Minibinder design against a putative 4-hydroxy-4-methyl-2-oxoglutarate aldolase

The target was a putative 4-hydroxy-4-methyl-2-oxoglutarate aldolase. The site was a mostly helical surface of leucine, methionine and histidine side chains, with charged residues alongside them and in the neighbouring loops.

Target sequence: MSTGFQVLKRKRAVTADLASQYREVPVSTVSDSMHRLTAAGANLRPMHSAGVMAGPAITVRTRPGDNLMVHLALDVAEPGDVVVVDANGDLTNAIIGELMVMHAAKRGLAGIVIHGAIRDSAAIRGQDLPVYAAGITHRGPYKDGPGEINVPISLNGMTINPGDLIIGDEDGVLAVPYDDAEALLEAATAKNAKELEAAARFQAGTSDRTPIRARAEKLGAYFEA

Starting binder, a helical protein of 89 residues: GIEEVLEEFRREYGEDYEELREYIEEMIDDLAYLYEVMKEFGDEFSDEIIERYFRRSAKRTAAEVGKPELYEAFYNLAKHIAEEAKKRR

This is the structural model for those sequences.
């Protein structure tokens, strides 16, 4: 054991099938089903053009501005995994670029999340793999470590354990605890179905807006006559 | 080999080479990494990907050292390194 500089094995992971079912549910709808308590952070933005991310976490805690442990994470990750890197949000040095994103894509990863900076942003936008980052800089990384793989990490207060479900779309990144992912999928799917039904009623002109006005009046809204 | 390519660059740009050594070594490391990936996944990272990557890398390096006139020199260096690396595949 070498605390601070070790590669550990993931003891559990959400299945690819469970992760794929989340691709049909907006991240915001899943967040609502979790009572909006956590988020990866508004500063984590998609760097790719389109596509959704869903897969079990390979977690990385690394010295900011260094990519040795990220390279090692790509080596241990399996198809469908999401590599999630906690570099403490440091934007001084980019820790991945085009080549590492190409490598991750060829390994079949579902995405990469960098709580830190990236480079080669135009090239990354042109690739298929979902990539989220906190910023962009041209200054390249060190490759000396240290760091740990498959330990608990935190992104802006959101705890991520190895094997937790990581999902992402244009609105951002969210982690769903391993133990909750099956039950939460049921709740989020039901909520999404209700939202789609309400949208259909709106388009058909059958939406009932009376409860909204009634609620506003109950809360004290004045409507000018 | 790669040493011969680097020595030619050093002879032509010798005064600048020592300032640029770290960036040149990074280009060499990136090439080695690219060929590791190509070995694992085939030639999908072939000449077009190498060309695009090193054209961008050369432009970035020239801008970073404040000498945009060196863009072509860096690009030609990257091309020569890539050609030498192909011979080792």
């Amino acid at each position: 054991m070498s605390t601070g500089f070790q590669v550990l094995k993931r003891k559990r992971a959400v299945t690819a099938d469970l992760a794929s079912q989340y691709r049909e549910v907006p991240v915001s709808t899943v967040s609502d089903s979790m009572h909006r308590l956590t988020a990866a952070g508004a500063n984590l933005r998609p760097m790719h053009s389109a596509g959704v991310m869903a897969g079990p976490a390979i977690t990385v805690r690394t010295r900011p501005g260094d990519n040795l442990m990220v390279h090692l994470a790509l080596d241990v990750a399996e198809p469908g995994d999401v590599v999630v890197v906690d570099a403490n949000g440091d934007l001084t040095n980019a820790i991945i670029g085009e080549l590492m994103v190409m490598h991750a894509a060829k390994r079949g990863l579902a995405g990469i999340v960098i709580h830190g900076a990236i480079r080669d942003s135009a090239a990354i936008r042109g690739q298929d793999l979902p990539v989220y980052a906190a910023g962009i800089t041209h200054r390249g990384p060190y490759k000396d470590g240290p760091g740990e793989i498959n330990v608990p990490i935190s992104l802006n207060g959101m705890t991520i354990n190895p094997g937790d479900l990581i999902i992402g779309d244009e609105d951002g990144v969210l982690a769903v605890p391993y133990d909750d992912a099956e039950a939460l999928l049921e709740a989020a799917t039901a909520k999404n179905a209700k939202e789609l039904e309400a949208a259909a009623r709106f388009q058909a002109g059958t939406s009932d807006r009376t409860p909204i006005r009634a609620r506003a009046e109950k809360l004290g809204a004045y409507f000018e006559a | 080999g790669i040493e011969e390519v680097l020595e030619e660059f050093r002879r032509e740009y010798g005064e600048d080479y020592e300032e640029l050594r770290e960036y040149i070594e990074e280009m060499i490391d990136d090439l080695a990494y690219l060929y590791e990936v190509m070995k694992e996944f085939g030639d999908e990272f072939s000449d077009e990907i190498i060309e695009r990557y090193f054209r961008r890398s050369a432009k970035r390096t020239a801008a970073e050292v404040g000498k945009p006139e060196l863009y072509e020199a860096f690009y030609n260096l990257a091309k020569h390194i890539a050609e030498e690396a192909k011979k080792r595949r």

All structures here were predicted, and every shift in binding was calculated from them, with nothing measured in the laboratory.

The starting binder met the target mainly through its second and third helices. Its Tyr33 lay against the target's His71, Leu99, Met100 and His103 and made a hydrogen bond to His103. The binder's Leu34, Val37, Phe41, Phe45, Ile49 and Tyr53 covered the target helix from Leu99 to Arg107. Salt bridges joined the binder's Glu40 and Glu44 to the target's Arg107 and Lys106, respectively, and the binder's Arg52 and Arg56 to the target's Glu98.

In each trial, a script made changes to the parent sequence, meaning the best binder up to that point. Changed residues always belonged to the binder.

1. Changing Glu40 to Lys, Arg52 to Leu and Tyr53 to Phe sent computed binding down sharply. In the parent sequence, Glu40 had paired with the target's Arg107, Arg52 with the target's Glu98, and Tyr53 had rested on the target's Leu99. The variant could not be placed reliably on the target, so its contacts were unknown. Putting lysine beside an arginine and removing a glutamate's partner were both plausible costs, but neither could be separated from the loss of the tyrosine hydroxyl.

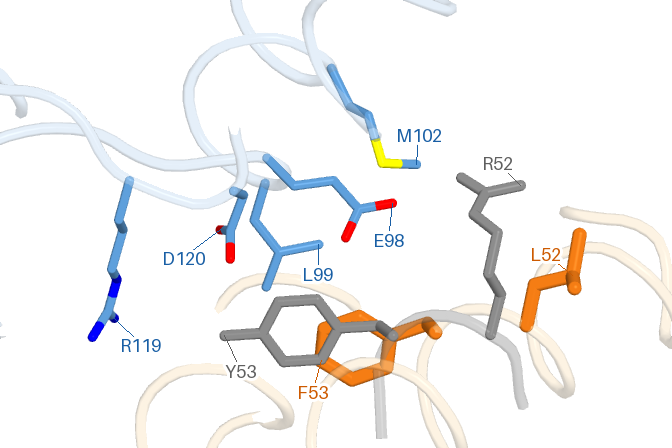
Tyr53 to Phe and Arg52 to Leu, with old side chains in gray, new ones in orange, and the target's Glu98, Leu99, Met102, Arg119 and Asp120 in blue. Each close-up shows one of several predicted models, with close polar atoms joined by dashes; the text goes by what most predictions agree on, which may be fewer bonds.

2. With Leu34 to Phe, Asp43 to Asn and Ile49 to Thr, computed binding went up, and this variant became the parent sequence. Phe34, on the second helix, lay against the target's Leu99 as leucine had. Thr49 only grazed the target's Met102, where isoleucine had packed, and position 43 had no lasting target contact in either form. Elsewhere, the binder's Val37 reached the target's Leu99, its Arg56 met the target's Ala123, and its Glu44 gained a backbone hydrogen bond with the target's Lys106. The larger ring may have improved the fit around Leu99, although no single change could be credited.

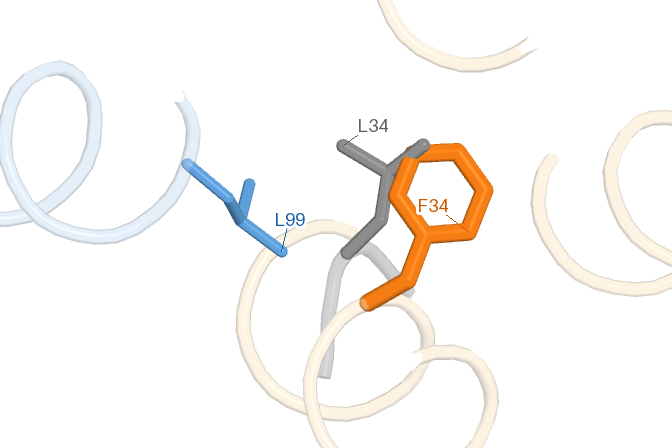
Leu34 to Phe beside the target's Leu99.

3. Arg60 to Asn, alone, brought computed binding far down. Arg60, on the third helix, had lain against the target's Arg119 and, in this parent sequence, formed a salt bridge with the target's Asp120. The variant had no dependable bound structure. Arginines can stack despite their like charges, especially with an acid nearby, and the short, neutral asparagine probably could supply neither the stacking nor the charge pairing.

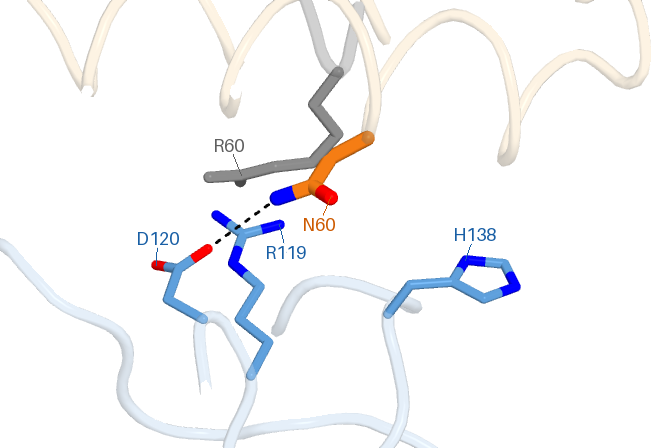
Arg60 to Asn near the target's Arg119, Asp120 and His138.

4. After Phe41 to Met, computed binding went down steeply. The ring of Phe41, on the second helix, had sat against the target's His103, Lys106 and Arg107. The prediction left the variant's position uncertain. Methionine is also hydrophobic, so the loss suggested a need for a broad, rigid face that can cover a histidine ring and the carbon chains of lysine and arginine.

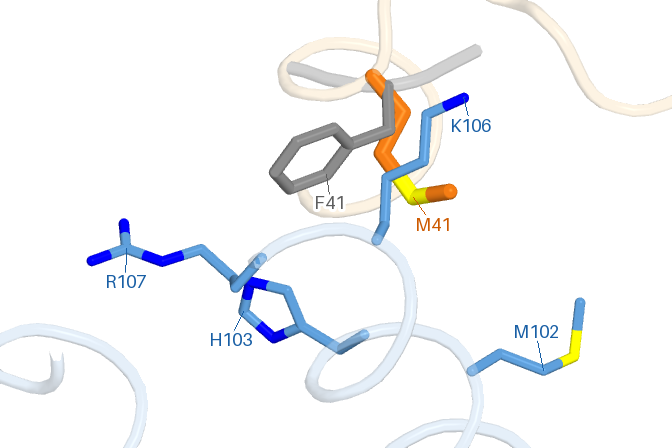
Phe41 to Met with the target's Met102, His103, Lys106 and Arg107.

5. Phe41 to His together with Arg52 to Trp took computed binding a long way down. Arg52 now only brushed the target's Glu98, whereas Phe41 occupied the patch around the target's His103. No trustworthy complex emerged. Histidine may have been too small and polar to replace phenylalanine, though the bulky tryptophan could also have interfered.

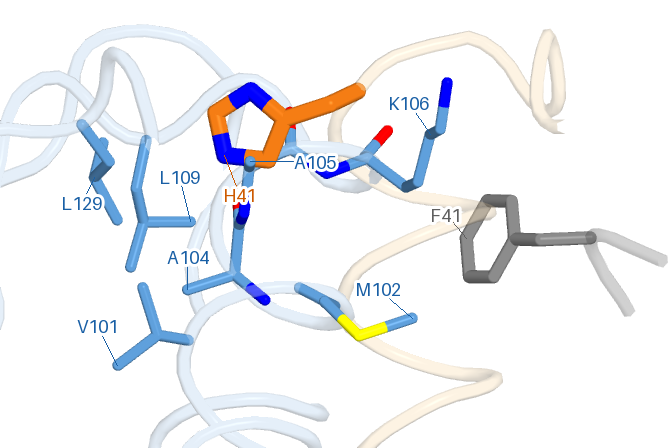
Phe41 to His, overlaid on the parent sequence's pose, with target residues including Met102, Ala105 and Lys106.

6. The changes Asp30 to Glu, Arg52 to His and Arg56 to Glu drove computed binding down heavily. Asp30 had been at the margin of the target's Leu99 and Arg119, and Arg52 at the margin of its Glu98. Arg56 had held a salt bridge with that glutamate and leaned on the target's Ala123. The new contacts could not be established, but placing an acid opposite Glu98 seemed the likeliest source of harm.

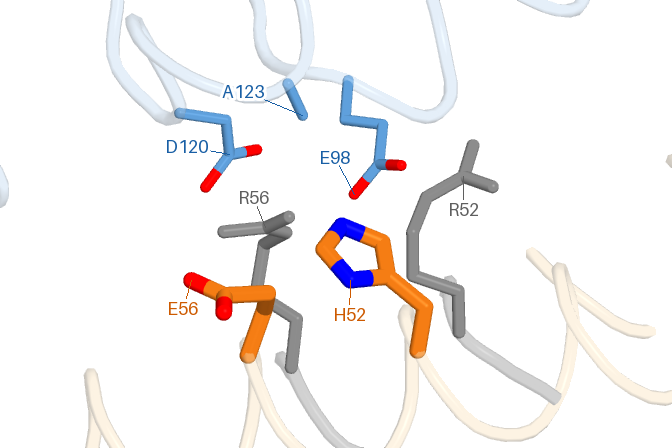
Arg56 to Glu and Arg52 to His near the target's Glu98, Asp120 and Ala123.

7. When Glu22 to Leu, Asp29 to Gln and Tyr53 to Glu were combined, computed binding went far down. Positions 22 and 29 had made no regular contact with the target, while Tyr53, on the third helix, had covered the target's Glu98 and Leu99. The variant's binding mode was unresolved. Glutamate at position 53 would both uncover the leucine and bring negative charges together, making it the main suspect.

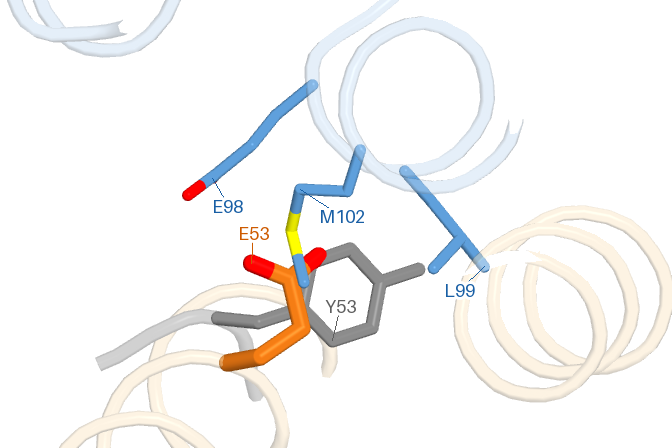
Tyr53 to Glu, superimposed on the parent sequence's pose, with the target's Glu98, Leu99 and Met102.

8. Phe54 to Ile, alone, sent computed binding up sharply, and the change was carried forward. Neither side chain at this third-helix position touched the target consistently, so the contacts did not explain the gain. One possibility was that isoleucine altered the packing within the binder and thereby the presentation of neighbours such as Tyr53.

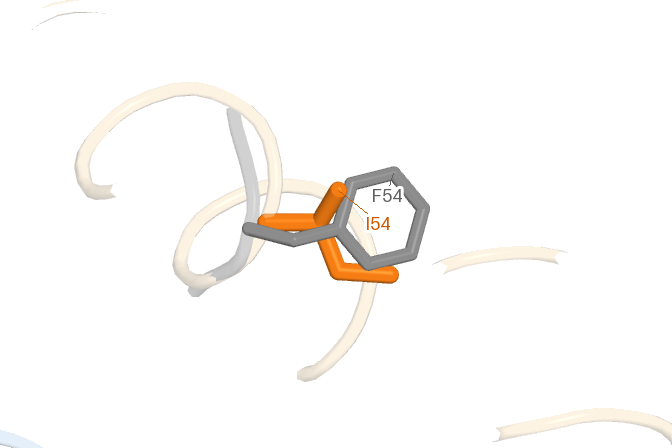
Phe54 to Ile, with no target residue near enough to be drawn.

9. With Glu44 to Ala and Arg60 to Tyr, computed binding went down by a wide margin. Glu44 had lain along the target's Lys106 and shared a backbone hydrogen bond with it, and Arg60 had engaged the target's Arg119 and Asp120. No reliable placement was found for the variant. Alanine offers less surface and tyrosine cannot replace a positive charge, so either change could have contributed.

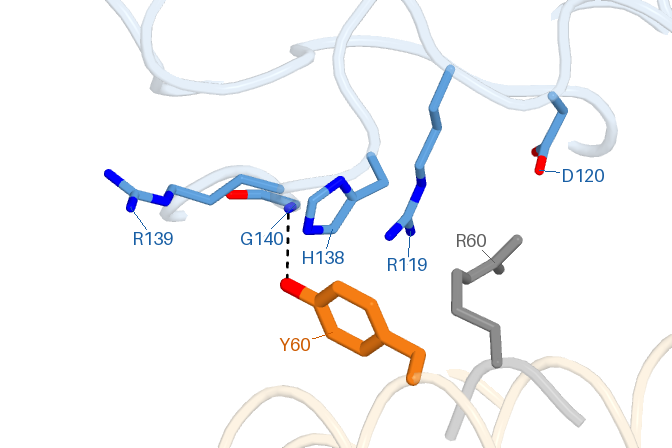
Arg60 to Tyr among the target's Arg119, Asp120, His138, Arg139 and Gly140.

10. Pairing Phe34 to Ser with Arg52 to His pushed computed binding steeply down. Phe34 had covered the target's Leu99, while Arg52 had scarcely reached the target's Glu98. The predicted complex was too uncertain to interpret. A small, polar serine would be a poor partner for leucine, but His52 was never tested alone and could have shared the blame.

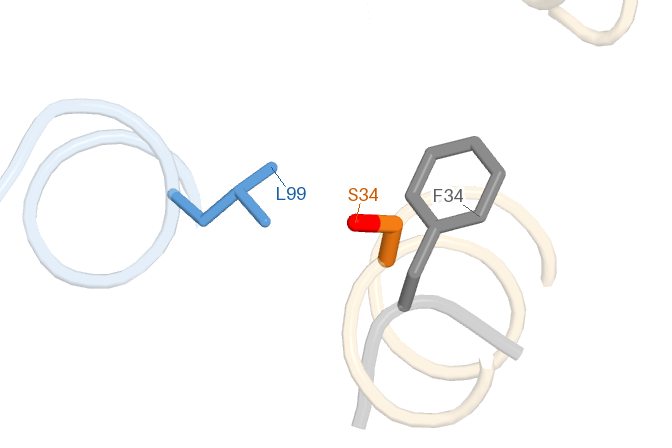
Phe34 to Ser next to the target's Leu99.

11. Val37 to Ala with Glu44 to Asp moved computed binding far down. Val37, on the second helix, had fitted against the target's Leu99 and His103, and Glu44 against the target's Lys106. Both changes shortened a contacting side chain and might have loosened the fit, although the variant gave no firm structure in which to check this.

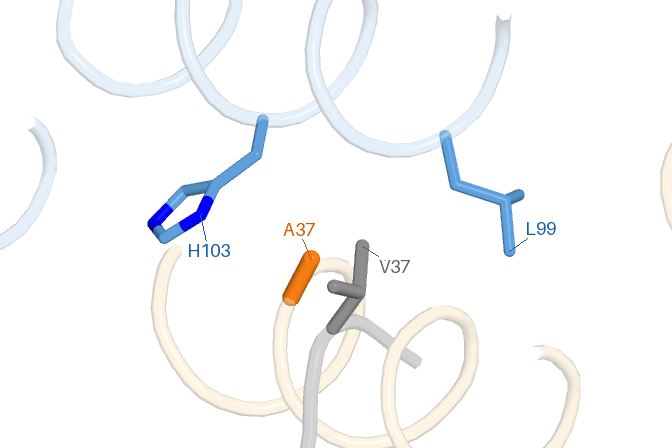
Val37 to Ala with the target's Leu99 and His103.

12. Following Phe45 to Ser and Arg60 to Asn, computed binding went down greatly. Phe45, in the loop between the second and third helices, had rested on the target's Met102 and Lys106, and Arg60 had paired with the target's Asp120. Where the variant sat was unclear. Asn60 had already been damaging by itself in trial 3, so any added cost of losing the ring remained unknown.

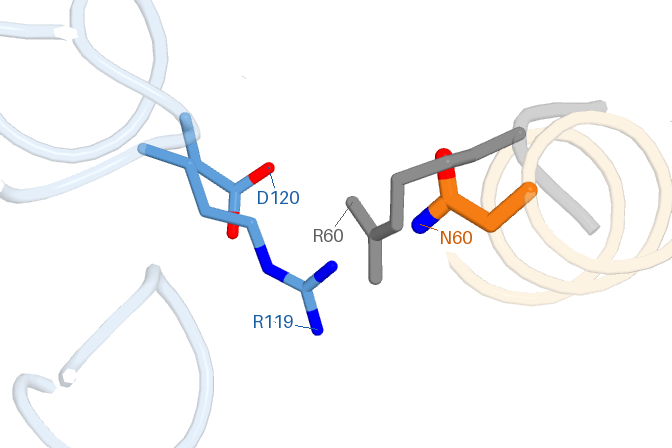
Arg60 to Asn beside the target's Arg119 and Asp120.

13. Leu31 to Tyr, Phe41 to Met and Lys87 to Glu together brought computed binding sharply down. Of the original residues, only Phe41 had been in steady contact, with the target's His103, Lys106 and Arg107. The variant could not be positioned with confidence. The result agreed with trial 4, in which methionine at position 41 had been enough for a large loss.

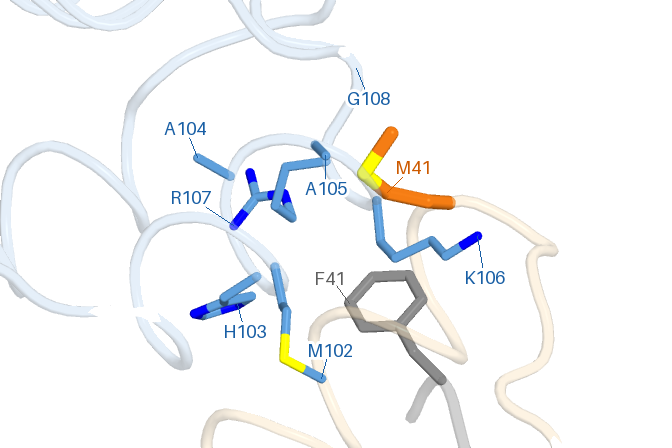
Phe41 to Met, laid onto the parent sequence's pose, with target residues including His103, Lys106 and Arg107.

14. On changing Phe34 to Leu, Thr49 to Ile and Ile54 to Leu, computed binding went a long way down. Leu34 still met the target's Leu99, and Ile49 packed more fully against the target's Met102. The binder's Glu40 and Glu44 recovered their salt bridges with the target's Arg107 and Lys106. However, the binder's Val37 lost touch with Leu99, and Glu44 lost its backbone hydrogen bond. Those contacts had appeared in trial 2, which suggested that the fit they reflected mattered more than the salt bridges. Losing Ile54, so valuable in trial 8, could also have explained much of the drop.

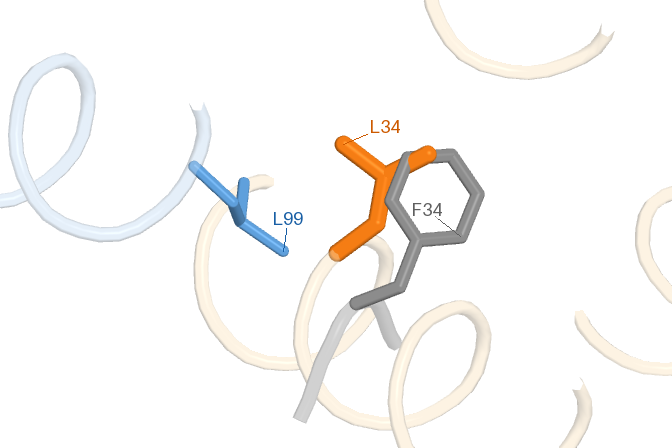
Phe34 to Leu alongside the target's Leu99.

15. Phe45 to Ser and Arg60 to Asp took computed binding down heavily. The changes removed the ring that had covered the target's Met102 and Lys106, along with the arginine that had met its Arg119 and Asp120. No credible bound arrangement was predicted. Aspartate might have seemed a good partner for Arg119, but it was probably too short and liable to be repelled by Asp120. Its effect was not separated from that of Ser45.

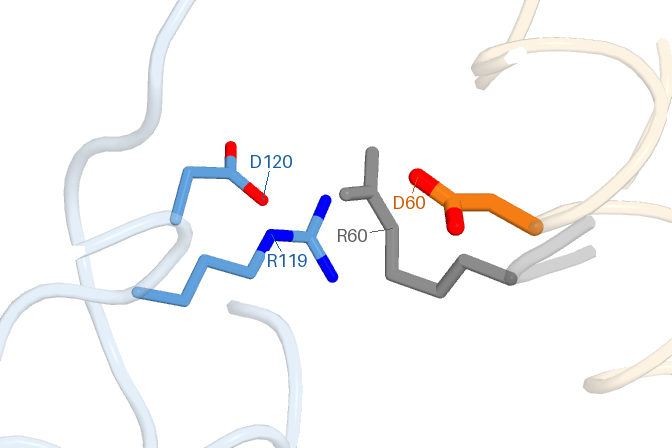
Arg60 to Asp, overlaid on the parent sequence's pose, with the target's Arg119 and Asp120.

16. With Thr61 to Ser and His80 to Phe, computed binding went up, and both changes entered the parent sequence. Position 61, on the third helix, and position 80, on the fourth, had no persistent target contact before or after. The binder's Asp30 nevertheless gained a salt bridge with the target's Lys143. A small adjustment of the helices may have allowed this, but which change was responsible was unknown.

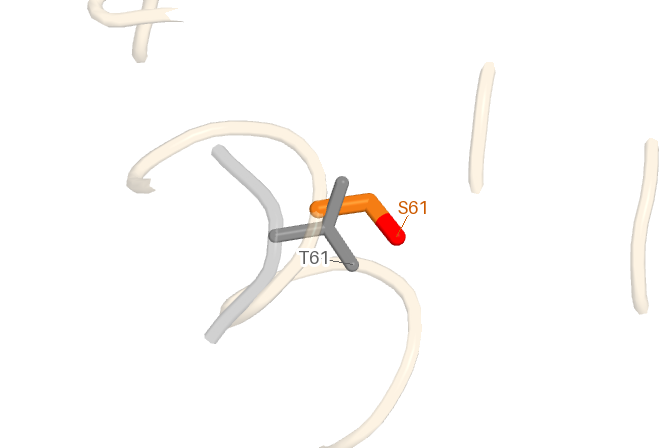
Thr61 to Ser, with no target residue close enough to show.

17. Ile28 to Arg, Glu44 to Asp and Ala63 to Ser left computed binding about level, and the parent sequence was retained. Positions 28 and 63 had no stable target contact in either version. Asp44 kept both the packing and the backbone hydrogen bond with the target's Lys106. This tolerance of aspartate pointed to Val37 to Ala as the more probable cause of the loss in trial 11.

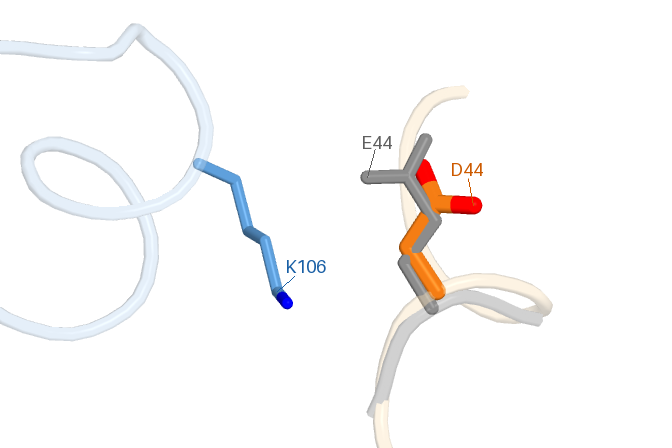
Glu44 to Asp beside the target's Lys106.

The best design overall came from trial 16 and carried Leu34 to Phe, Asp43 to Asn, Ile49 to Thr, Phe54 to Ile, Thr61 to Ser and His80 to Phe. Its computed binding was far above that of the starting binder, and its interface was predicted with confidence.

Final sequence: GIEEVLEEFRREYGEDYEELREYIEEMIDDLAYFYEVMKEFGNEFSDETIERYIRRSAKRSAAEVGKPELYEAFYNLAKFIAEEAKKRR

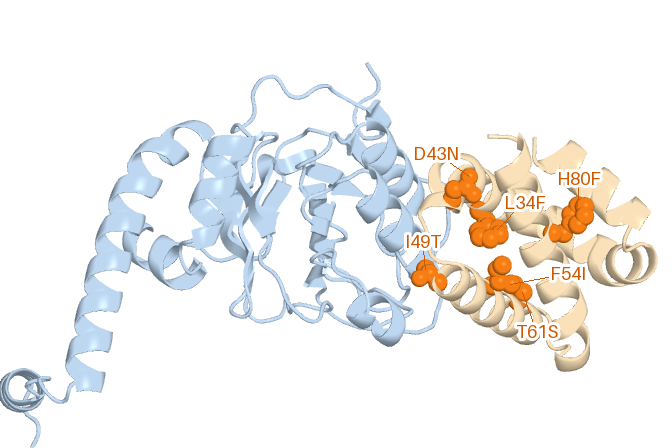
The whole final complex, with the target in pale blue, the binder in pale orange and side chains that differ from the start as orange spheres.

The predictions favored a binder that covered the target's Leu99 to Arg107 stretch with aromatic and other hydrophobic side chains. The binder's Tyr33, Phe34, Val37 and Tyr53 gathered around the target's Leu99, its Phe41 lay on the target's His103, Lys106 and Arg107, and its Phe45 and Thr49 met the target's Met102. Among these, the evidence was most direct for phenylalanine at position 41. Tyr33 was never varied, and the others were changed only in combinations.

Around that patch, the predictions favored arginine at binder position 60, facing the target's Arg119 and Asp120, and probably at 56, facing its Glu98. The binder's Asp30 supplied an acid for the target's Lys143, and position 44 accepted either glutamate or aspartate. Away from the contacts, isoleucine at binder position 54 was strongly preferred to phenylalanine. The changes to avoid, as far as the predictions showed, were making the central hydrophobic residues smaller or polar, placing acids opposite the target's Glu98 or Asp120, and replacing the binder's Arg60 merely because it sat near another positive charge.